# Changing side chains in a minibinder against hydrogenase-4 component A

The target is hydrogenase-4 component A from Veillonella.

Target sequence: MNQFVFCDVSLCIGCGMCERQCIMAHHGLAMTDVKLDNPLQRARCKAYRQPELKVAVHCRHCENAPCMAACPVKAISKRNDNMIFVDEDMCIGCRECVLACPFGAVRMAPLEDGRTVATKCDLCIDTEKGTPACITGCPKKALTLVTDETMKDLLTHKRETFA

Starting binder: MKKALRKYLKAVRNGASEEEIKKLHEEYMEAVFNGDFDDEEDVSDEEMMEARLKMILRKKDNPEMRDMFYSPEFYAIAKALFARLFLQ

Predicted structure:
């Protein structure tokens, strides 16, 4: 059963706090050291703030992940916990996964060694908390950790409240 | 490598034939595997997103592509970001 961070667009204001929190968690930085325009700090999610559009986009850790199928060197795999994992050491920077993802949740990020690799939400698996930093840090509480089962429950409840 | 990627993405954006897109994709992948690095400016996130959207739109009648839109919010967001491209 895959888990992913879901954004409720009715609550999101597009502020980018999720990107900042993601950077802090993955780079061990204080908020005052976060620079969104520094490509070496690229967050593993992307917030959008356009006139008609306010949302945070995260990898959905798909059951049949198009990014994994598209990777020519098998740098993208499914872990035992069902998280879709990118092995940066195997990545050759071809961007096929970026083109394959229907959500636009995969981007490229430069590394300090000069390589450019695929990056995406990893559910903060290597951080010390059980809740992704973007969820904890969202000022509008627009982000939640969901599963396919949770999404089905939300749809069922929504129909019952409308009836 | 970046030059070959731009040729491929430009063909996708401009609606080139599937044969031309396949040829340019193979040339790009050959450049990637040969390690043909160049000094070209990196492809922007916007360029990648536009090409991705065009690829999805070329496959709109494919039932399997429907599952890629199971997030209606994301599809609406992508169209809003590039609305001028889809108003025609």
């Amino acid at each position: 059963m895959n888990q992913f961070v879901f954004c409720d667009v009715s609550l999101c204001i597009g502020c980018g706090m999720c990107e900042r929190q993601c950077i802090m968690a993955h780079h061990g930085l204080a908020m005052t050291d976060v620079k969104l325009d520094n490509p070496l700090q690229r967050a593993r999610c992307k917030a959008y703030r356009q006139p008609e559009l306010k949302v945070a986009v995260h990898c959905r850790h798909c059951e049949n992940a198009p990014c994994m199928a598209a990777c020519p060197v098998k740098a993208i795999s499914k872990r035992n916990d069902n998280m879709i994992f990118v092995d940066e050491d195997m990545c050759i920077g071809c961007r096929e996964c970026v083109l394959a993802c229907p959500f636009g949740a995969v981007r490229m990020a430069p590394l300090e060694d000069g390589r450019t690799v695929a990056t995406k939400c990893d559910l903060c698996i290597d951080t010390e908390k059980g809740t992704p930093a973007c969820i904890t840090g969202c000022p509008k509480k627009a982000l939640t950790l969901v599963t396919d089962e949770t999404m089905k429950d939300l749809l069922t409840h929504k129909r019952e409240t409308f009836a | 490598m970046k030059k070959a990627l731009r040729k491929y993405l430009k063909a996708v954006r401009n609606g080139a034939s599937e044969e031309e897109i396949k040829k340019l994709h193979e040339e790009y992948m050959e450049a990637v595997f040969n390690g043909d690095f160049d000094d070209e400016e990196d492809v922007s996130d916007e360029e990648m997103m536009e090409a991705r959207l065009k690829m999805i739109l070329r496959k709109k009648d494919n039932p399997e592509m429907r599952d890629m839109f199971y997030s209606p919010e994301f599809y609406a967001i992508a169209k809003a970001l590039f609305a001028r491209l889809f108003l025609q």

Every structure and binding outcome here is predicted by computation, not measured.

1. The M68V/F74I mutant is expected to bind the target about as well as the template, meaning the best design so far, here the starting binder. Binder M68 rests against target P102, while binder F74 covers target P102, F103 and G104. V68 has no lasting contact, and I74 reaches only F103. This target loop apparently tolerates lighter hydrophobic coverage, but with nothing gained, the template stays.

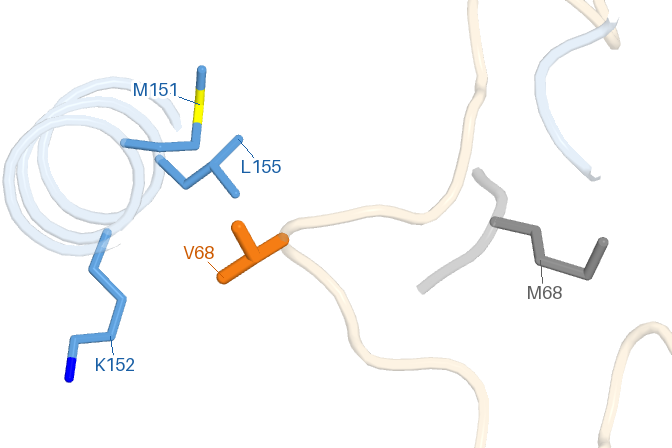
M68V near target M151, K152 and L155, with the old binder laid onto the new pose (old side chain gray, new one orange, target residues blue). Dashes in these pictures mark polar contacts in a single prediction; the discussion ignores those that don't recur across predictions.

2. The Y8S/E73F mutant's affinity is estimated to be far lower than the template's. Binder Y8 only grazes target L99, and binder E73 lies against target V9. The mutant cannot be placed reliably on the target, so its contacts offer no explanation. Serine may destabilize helix 1, or the charge at position 73 may matter. Neither change is kept.

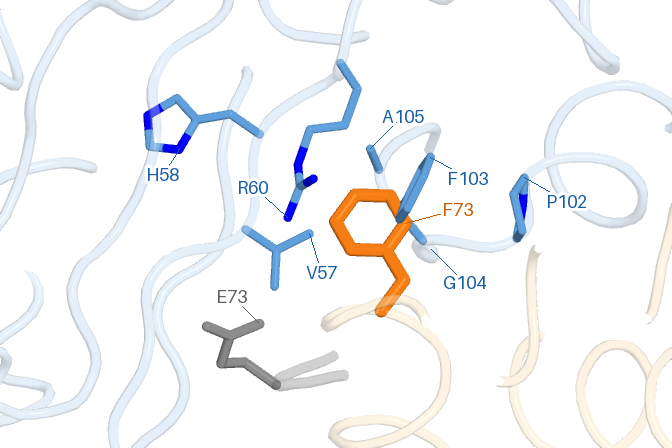
E73F near target V57, R60 and F103, with the mutant laid onto the earlier pose.

3. Swap in D45N and Y70R, and the binder is predicted to bind much like the template. Binder D45, in helix 3, forms salt bridges with target R42 and R107. The uncharged N45 instead leans on R107 and hydrogen-bonds to the backbone of target M108, which may compensate. Binder position 70 stays peripheral, trading a light touch on target F103 for one on target R159. The template is unchanged.

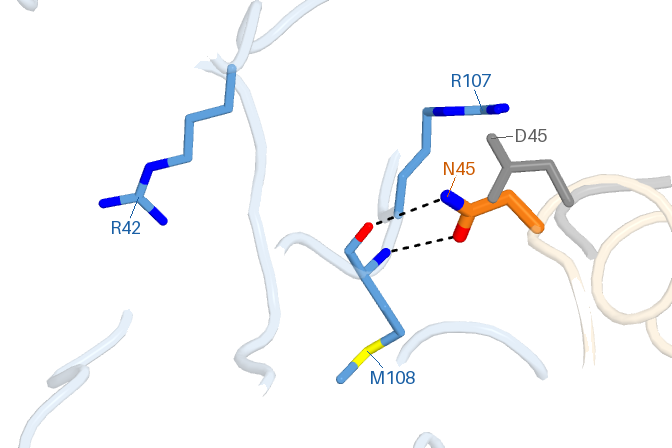
D45N beside target R42, R107 and M108.

4. For binding to the target, L9Y with I56E is predicted to be detrimental. Binder L9, in helix 1, sits against target L99, and binder I56, in helix 3, brushes target P102. The mutant's position on the target is uncertain. A bulkier ring and a new charge could each fit poorly beside these nonpolar residues, but their effects cannot be separated. Both are dropped.

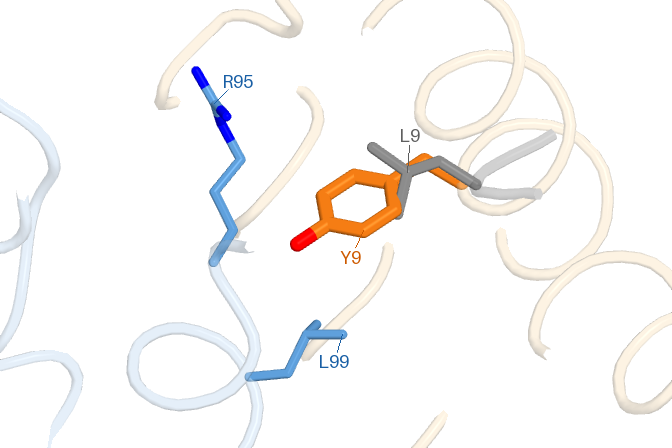
L9Y beside target R95 and L99.

5. Carrying F74L and I77V, the binder forms a modelled interaction that roughly matches the template's. Both changes shrink hydrophobic side chains in helix 5. Binder L74 keeps target F103 but lets go of P102 and G104, while binder V77 still meets target L53 and V55. As with isoleucine in mutant 1, position 74 seems to manage without an aromatic ring. The template stays.

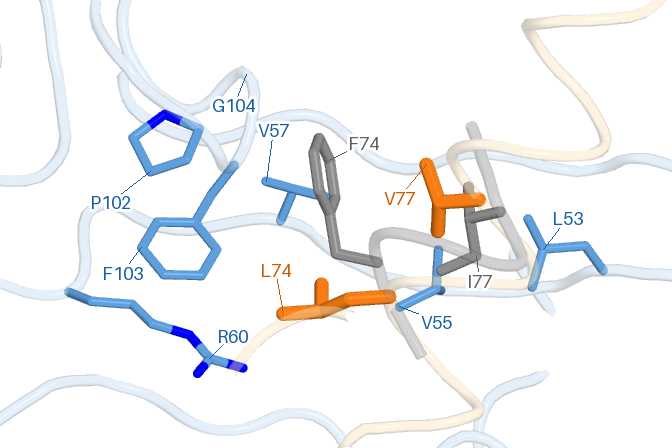
F74L and I77V with target L53, V55, P102, F103 and G104.

6. The V32A/F33L mutant is predicted to bind more avidly than the template. In helix 2, binder V32 touches target I92 and C94, whereas A32 keeps only C94. Binder F33 spans target P72, V73 and I92, whereas L33 keeps only I92. Meanwhile, binder Y28 gains packing and a hydrogen bond with target E96. The smaller side chains may let the helix settle more favorably. This mutant becomes the template.

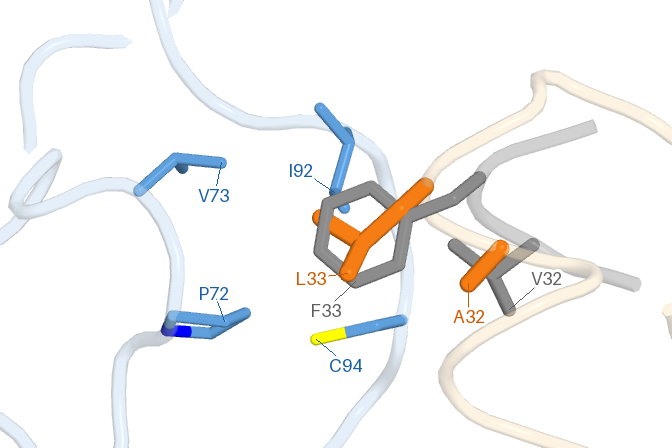
V32A and F33L facing target P72, V73, I92 and C94.

7. The L9M/I77V mutant's affinity is estimated to be close to the template's. Binder M9 only skims target L99, where leucine packs. Binder I77 contacts target Y48, L53 and V55 in this template, and V77 retains just Y48. Conservative hydrophobic changes seem tolerable at both sites, even with thinner packing, but neither is carried forward.

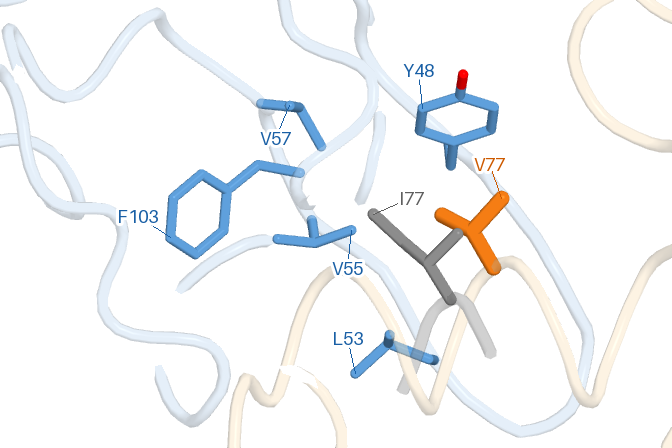
I77V near target Y48, L53 and V55.

8. Swap in S71D and A78Q, and the design is predicted to end up a stronger binder. Binder S71, in a loop, hydrogen-bonds to target R60 and rests on target F103, while D71 merely grazes target L155. Binder Q78 lightly reaches target P102 and F103, where alanine has no stable contact. The benefit may be indirect, since binder M49 and R52 now meet target G104 and binder M65 meets P102, although helix 5 loses some packing on target L53 and V55. Both changes enter the template.

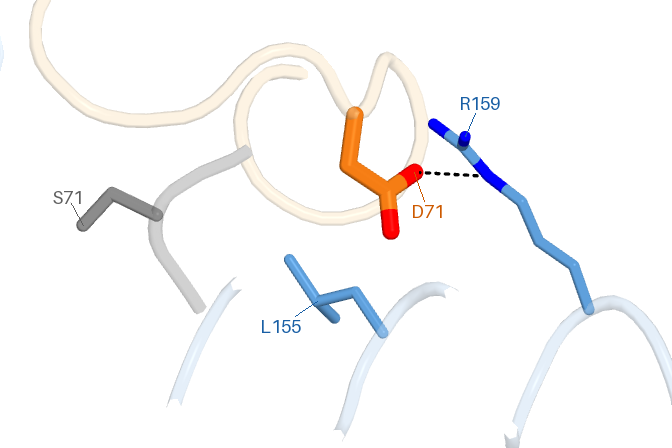
S71D near target L155 and R159, with the old binder laid onto the new pose.

9. M1L together with M49N is expected to be detrimental to binding. Binder M1 lies against target R95, but L1 only brushes it and target G93. Binder M49 contacts target G104, which the shorter, polar N49 does not. The binder also shifts, giving its F74 new partners while breaking the links from its Y28 to target C94 and its D45 to target R42. That rearrangement may explain the loss, and the template stays.

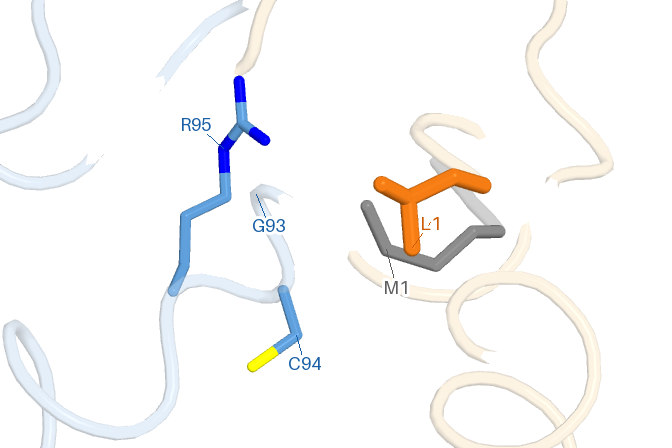
M1L beside target G93, C94 and R95.

10. Carrying R52N and P72Y, the binder forms a computed interaction that is weaker than the template's. Binder R52, in helix 3, lies along target L99, C101 and G104 and hydrogen-bonds to the backbone of target C101 and P102. N52 bonds to the backbone of target V98, L99 and C101 but loses the packing. Binder position 72 makes no lasting contact either way. Arginine's reach probably matters, though replacing proline could also alter helix 5. Neither change is kept.

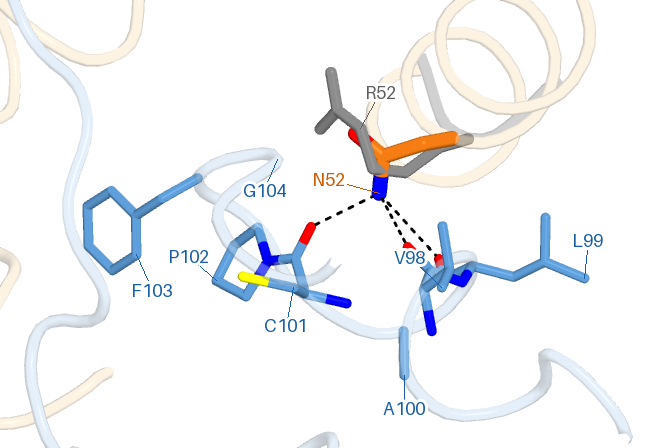
R52N along target residues V98 to G104.

11. The Y8G/M29Y mutant is expected to bind far less avidly than the template. Binder M29 nestles against target P72 and E96, while binder Y8 is only just in touch with target L99. No dependable bound arrangement emerges for the mutant. Tyrosine may be too bulky at position 29, and glycine may loosen helix 1. Mutant 2 also removes Y8 and fares badly, hinting at a structural role, but neither isolates it. The pair is discarded.

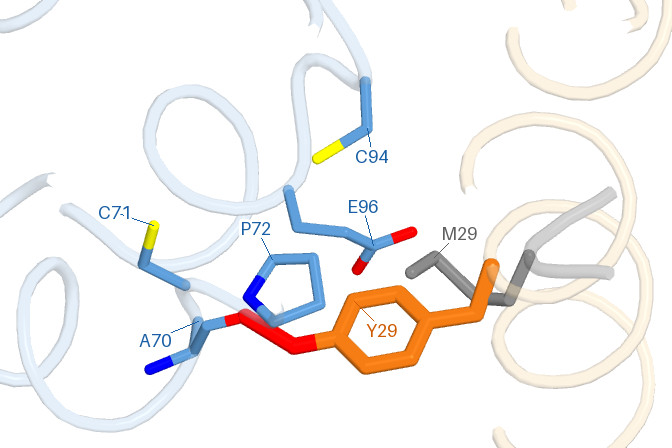
M29Y near target P72, C94 and E96.

12. The affinity of the M1E/R52E mutant is estimated to be far below the template's. Binder M1 rests on target R95, and binder R52 donates hydrogen bonds to the backbone of target C101 and P102. The mutant's contacts cannot be trusted, but a charged glutamate cannot donate such bonds and is a poor partner for backbone carbonyls. That is a plausible cause, although M1E may contribute. The template stays.

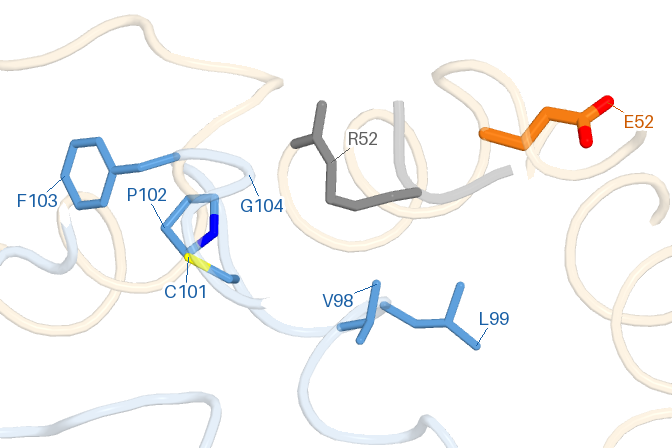
R52E near target L99, C101 and P102, with the mutant laid onto the earlier pose.

13. Swap in H25T and R52W, and the result is predicted to be a much weaker binder. Binder H25, in helix 2, touches and hydrogen-bonds to target E96, while binder R52 holds the target loop around P102. Again, the mutant has no reliable placement. Threonine may be too short to reach E96, and tryptophan's rigid bulk seems a poor substitute for arginine's flexible chain and polar tip. Both changes are dropped.

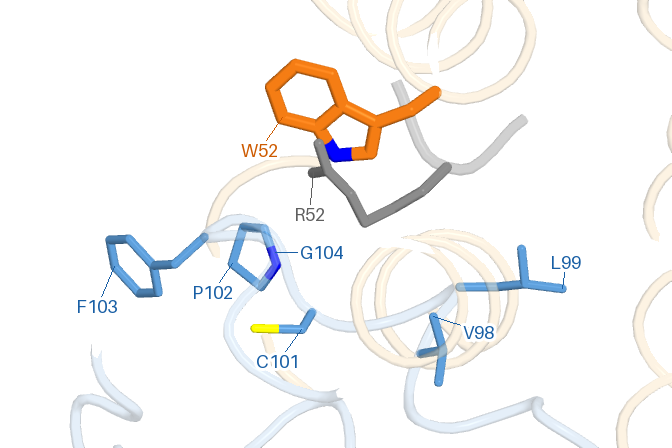
R52W near target L99, P102 and G104, with the mutant laid onto the earlier pose.

14. For binding to the target, E64K with Q78G is computed to be detrimental. Binder position 64 has no stable target contact with either charge, and binder G78 loses glutamine's faint touch on target P102 and F103. Elsewhere, binder M49, M65 and M68 come away from target G104, P102 and C62, respectively. Glycine may soften helix 5, or the charge reversal may disturb helix 4. The template is unchanged.

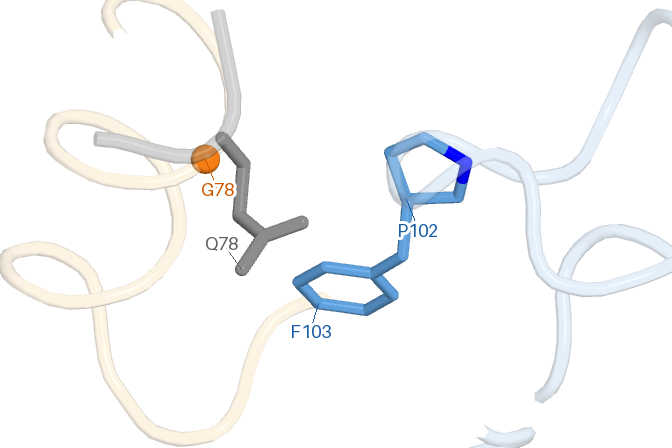
Q78G beside target P102 and F103.

15. Carrying Y28M and D45E, the binder is expected to interact with the target more weakly than the template does. Binder Y28 packs against target C94 and E96, hydrogen-bonding to E96 and the C94 backbone. M28 lacks the ring and hydroxyl and only skims them. Binder E45 keeps the salt bridge to target R107 but not R42. Since mutant 3 tolerates losing the D45 bridges, the tyrosine looks the likelier cause, though it is not tested alone. Neither change is kept.

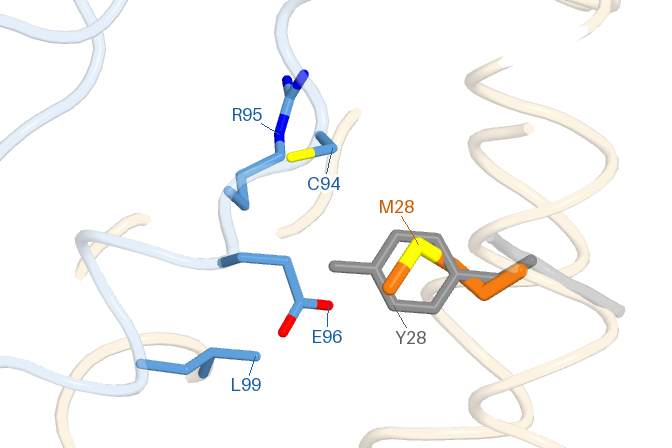
Y28M facing target C94, R95, E96 and L99.

16. The K54L/L85Y mutant is predicted to bind far more avidly than the template. Binder L85 has no lasting target contact, but Y85 reaches target Y48, pairing aromatic side chains. Binder position 54 stays off the interface, so any effect there is probably indirect. Binder D71 and E73 gain salt bridges to target K158 and R60, respectively, and binder P72 meets target F162. These gains seem to outweigh helix 3's lost contacts with target C101, P102 and G104. Both changes enter the template and share the credit.

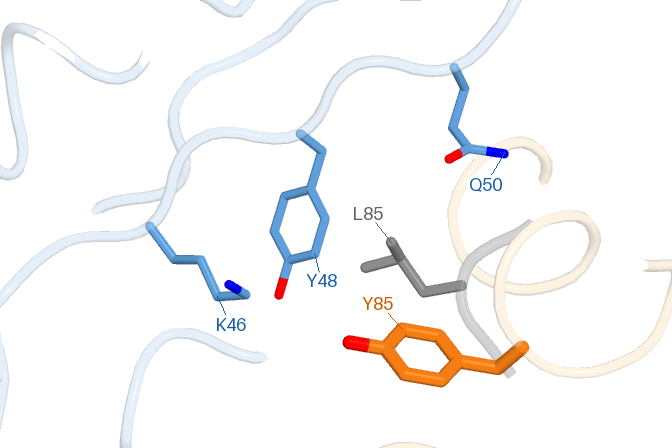
L85Y beside target K46, Y48 and Q50.

17. The D71S/A76D mutant's affinity is estimated to be far lower than the template's. Binder position 71 trades its salt bridge with target K158 for a hydrogen bond to target R60. Binder A76 sits on target F162, whereas D76 lies against target L53. Binder P72 also loses F162, and binder E73 loses K158. Release of this target helix may reflect the missing charge at 71, a new charge beside a hydrophobic ring, or both. The template stays.

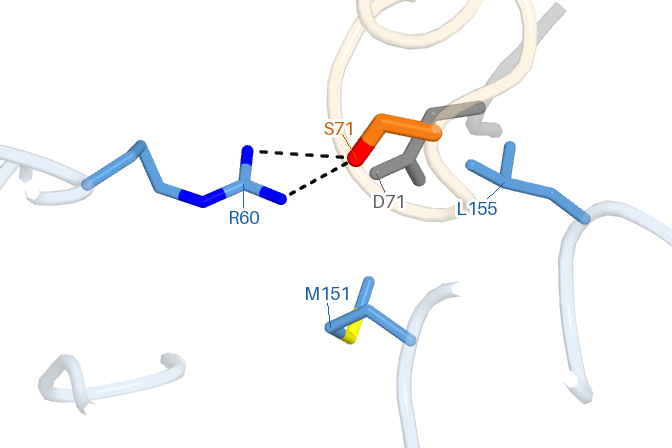
D71S near target R60, M151 and L155, with the old binder laid onto the new pose.

The best design overall is mutant 16, which carries V32A, F33L, K54L, S71D, A78Q and L85Y. It is predicted to bind far better than the starting binder, and its interface is modelled with confidence.

Final binder: MKKALRKYLKAVRNGASEEEIKKLHEEYMEAALNGDFDDEEDVSDEEMMEARLLMILRKKDNPEMRDMFYDPEFYAIQKALFARYFLQ

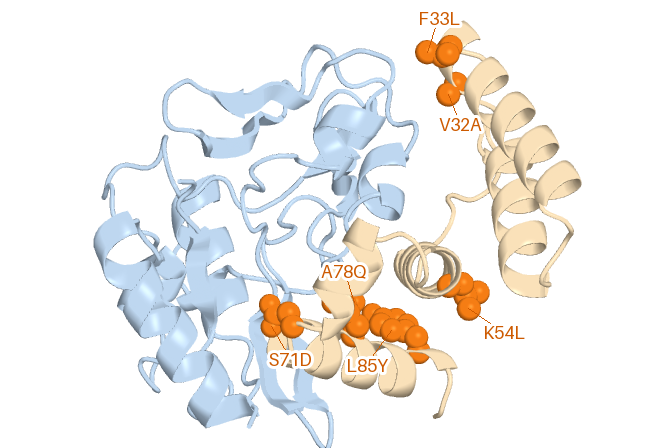
The whole final complex, with the target pale blue, the binder pale orange and side chains that differ from the start as orange spheres.

The predictions favor a binder that follows the target from C94 to G104 with both packing and hydrogen bonds. Binder H25 and Y28 supply polar rings for target E96, and binder R52 supplies a long donor for the target's loop backbone. Binder L9, M48 and M55 surround target L99 with nonpolar side chains. The smaller pair A32 and L33 is preferred in helix 2, while binder positions 74 and 77 accept smaller hydrophobic residues in the earlier templates.

Around helix 5, the predictions favor acidic residues at binder positions 71 and 73, facing target K158 and R60. They also favor compact nonpolar residues at binder positions 72 and 76 against target F162, and a tyrosine at 85 beside target Y48. They disfavor replacing binder R52, Y28 or Y8, putting glycine into helices, and placing charges next to the target's hydrophobic patches. Because every mutant carries a pair of changes, each preference at a single position remains an inference.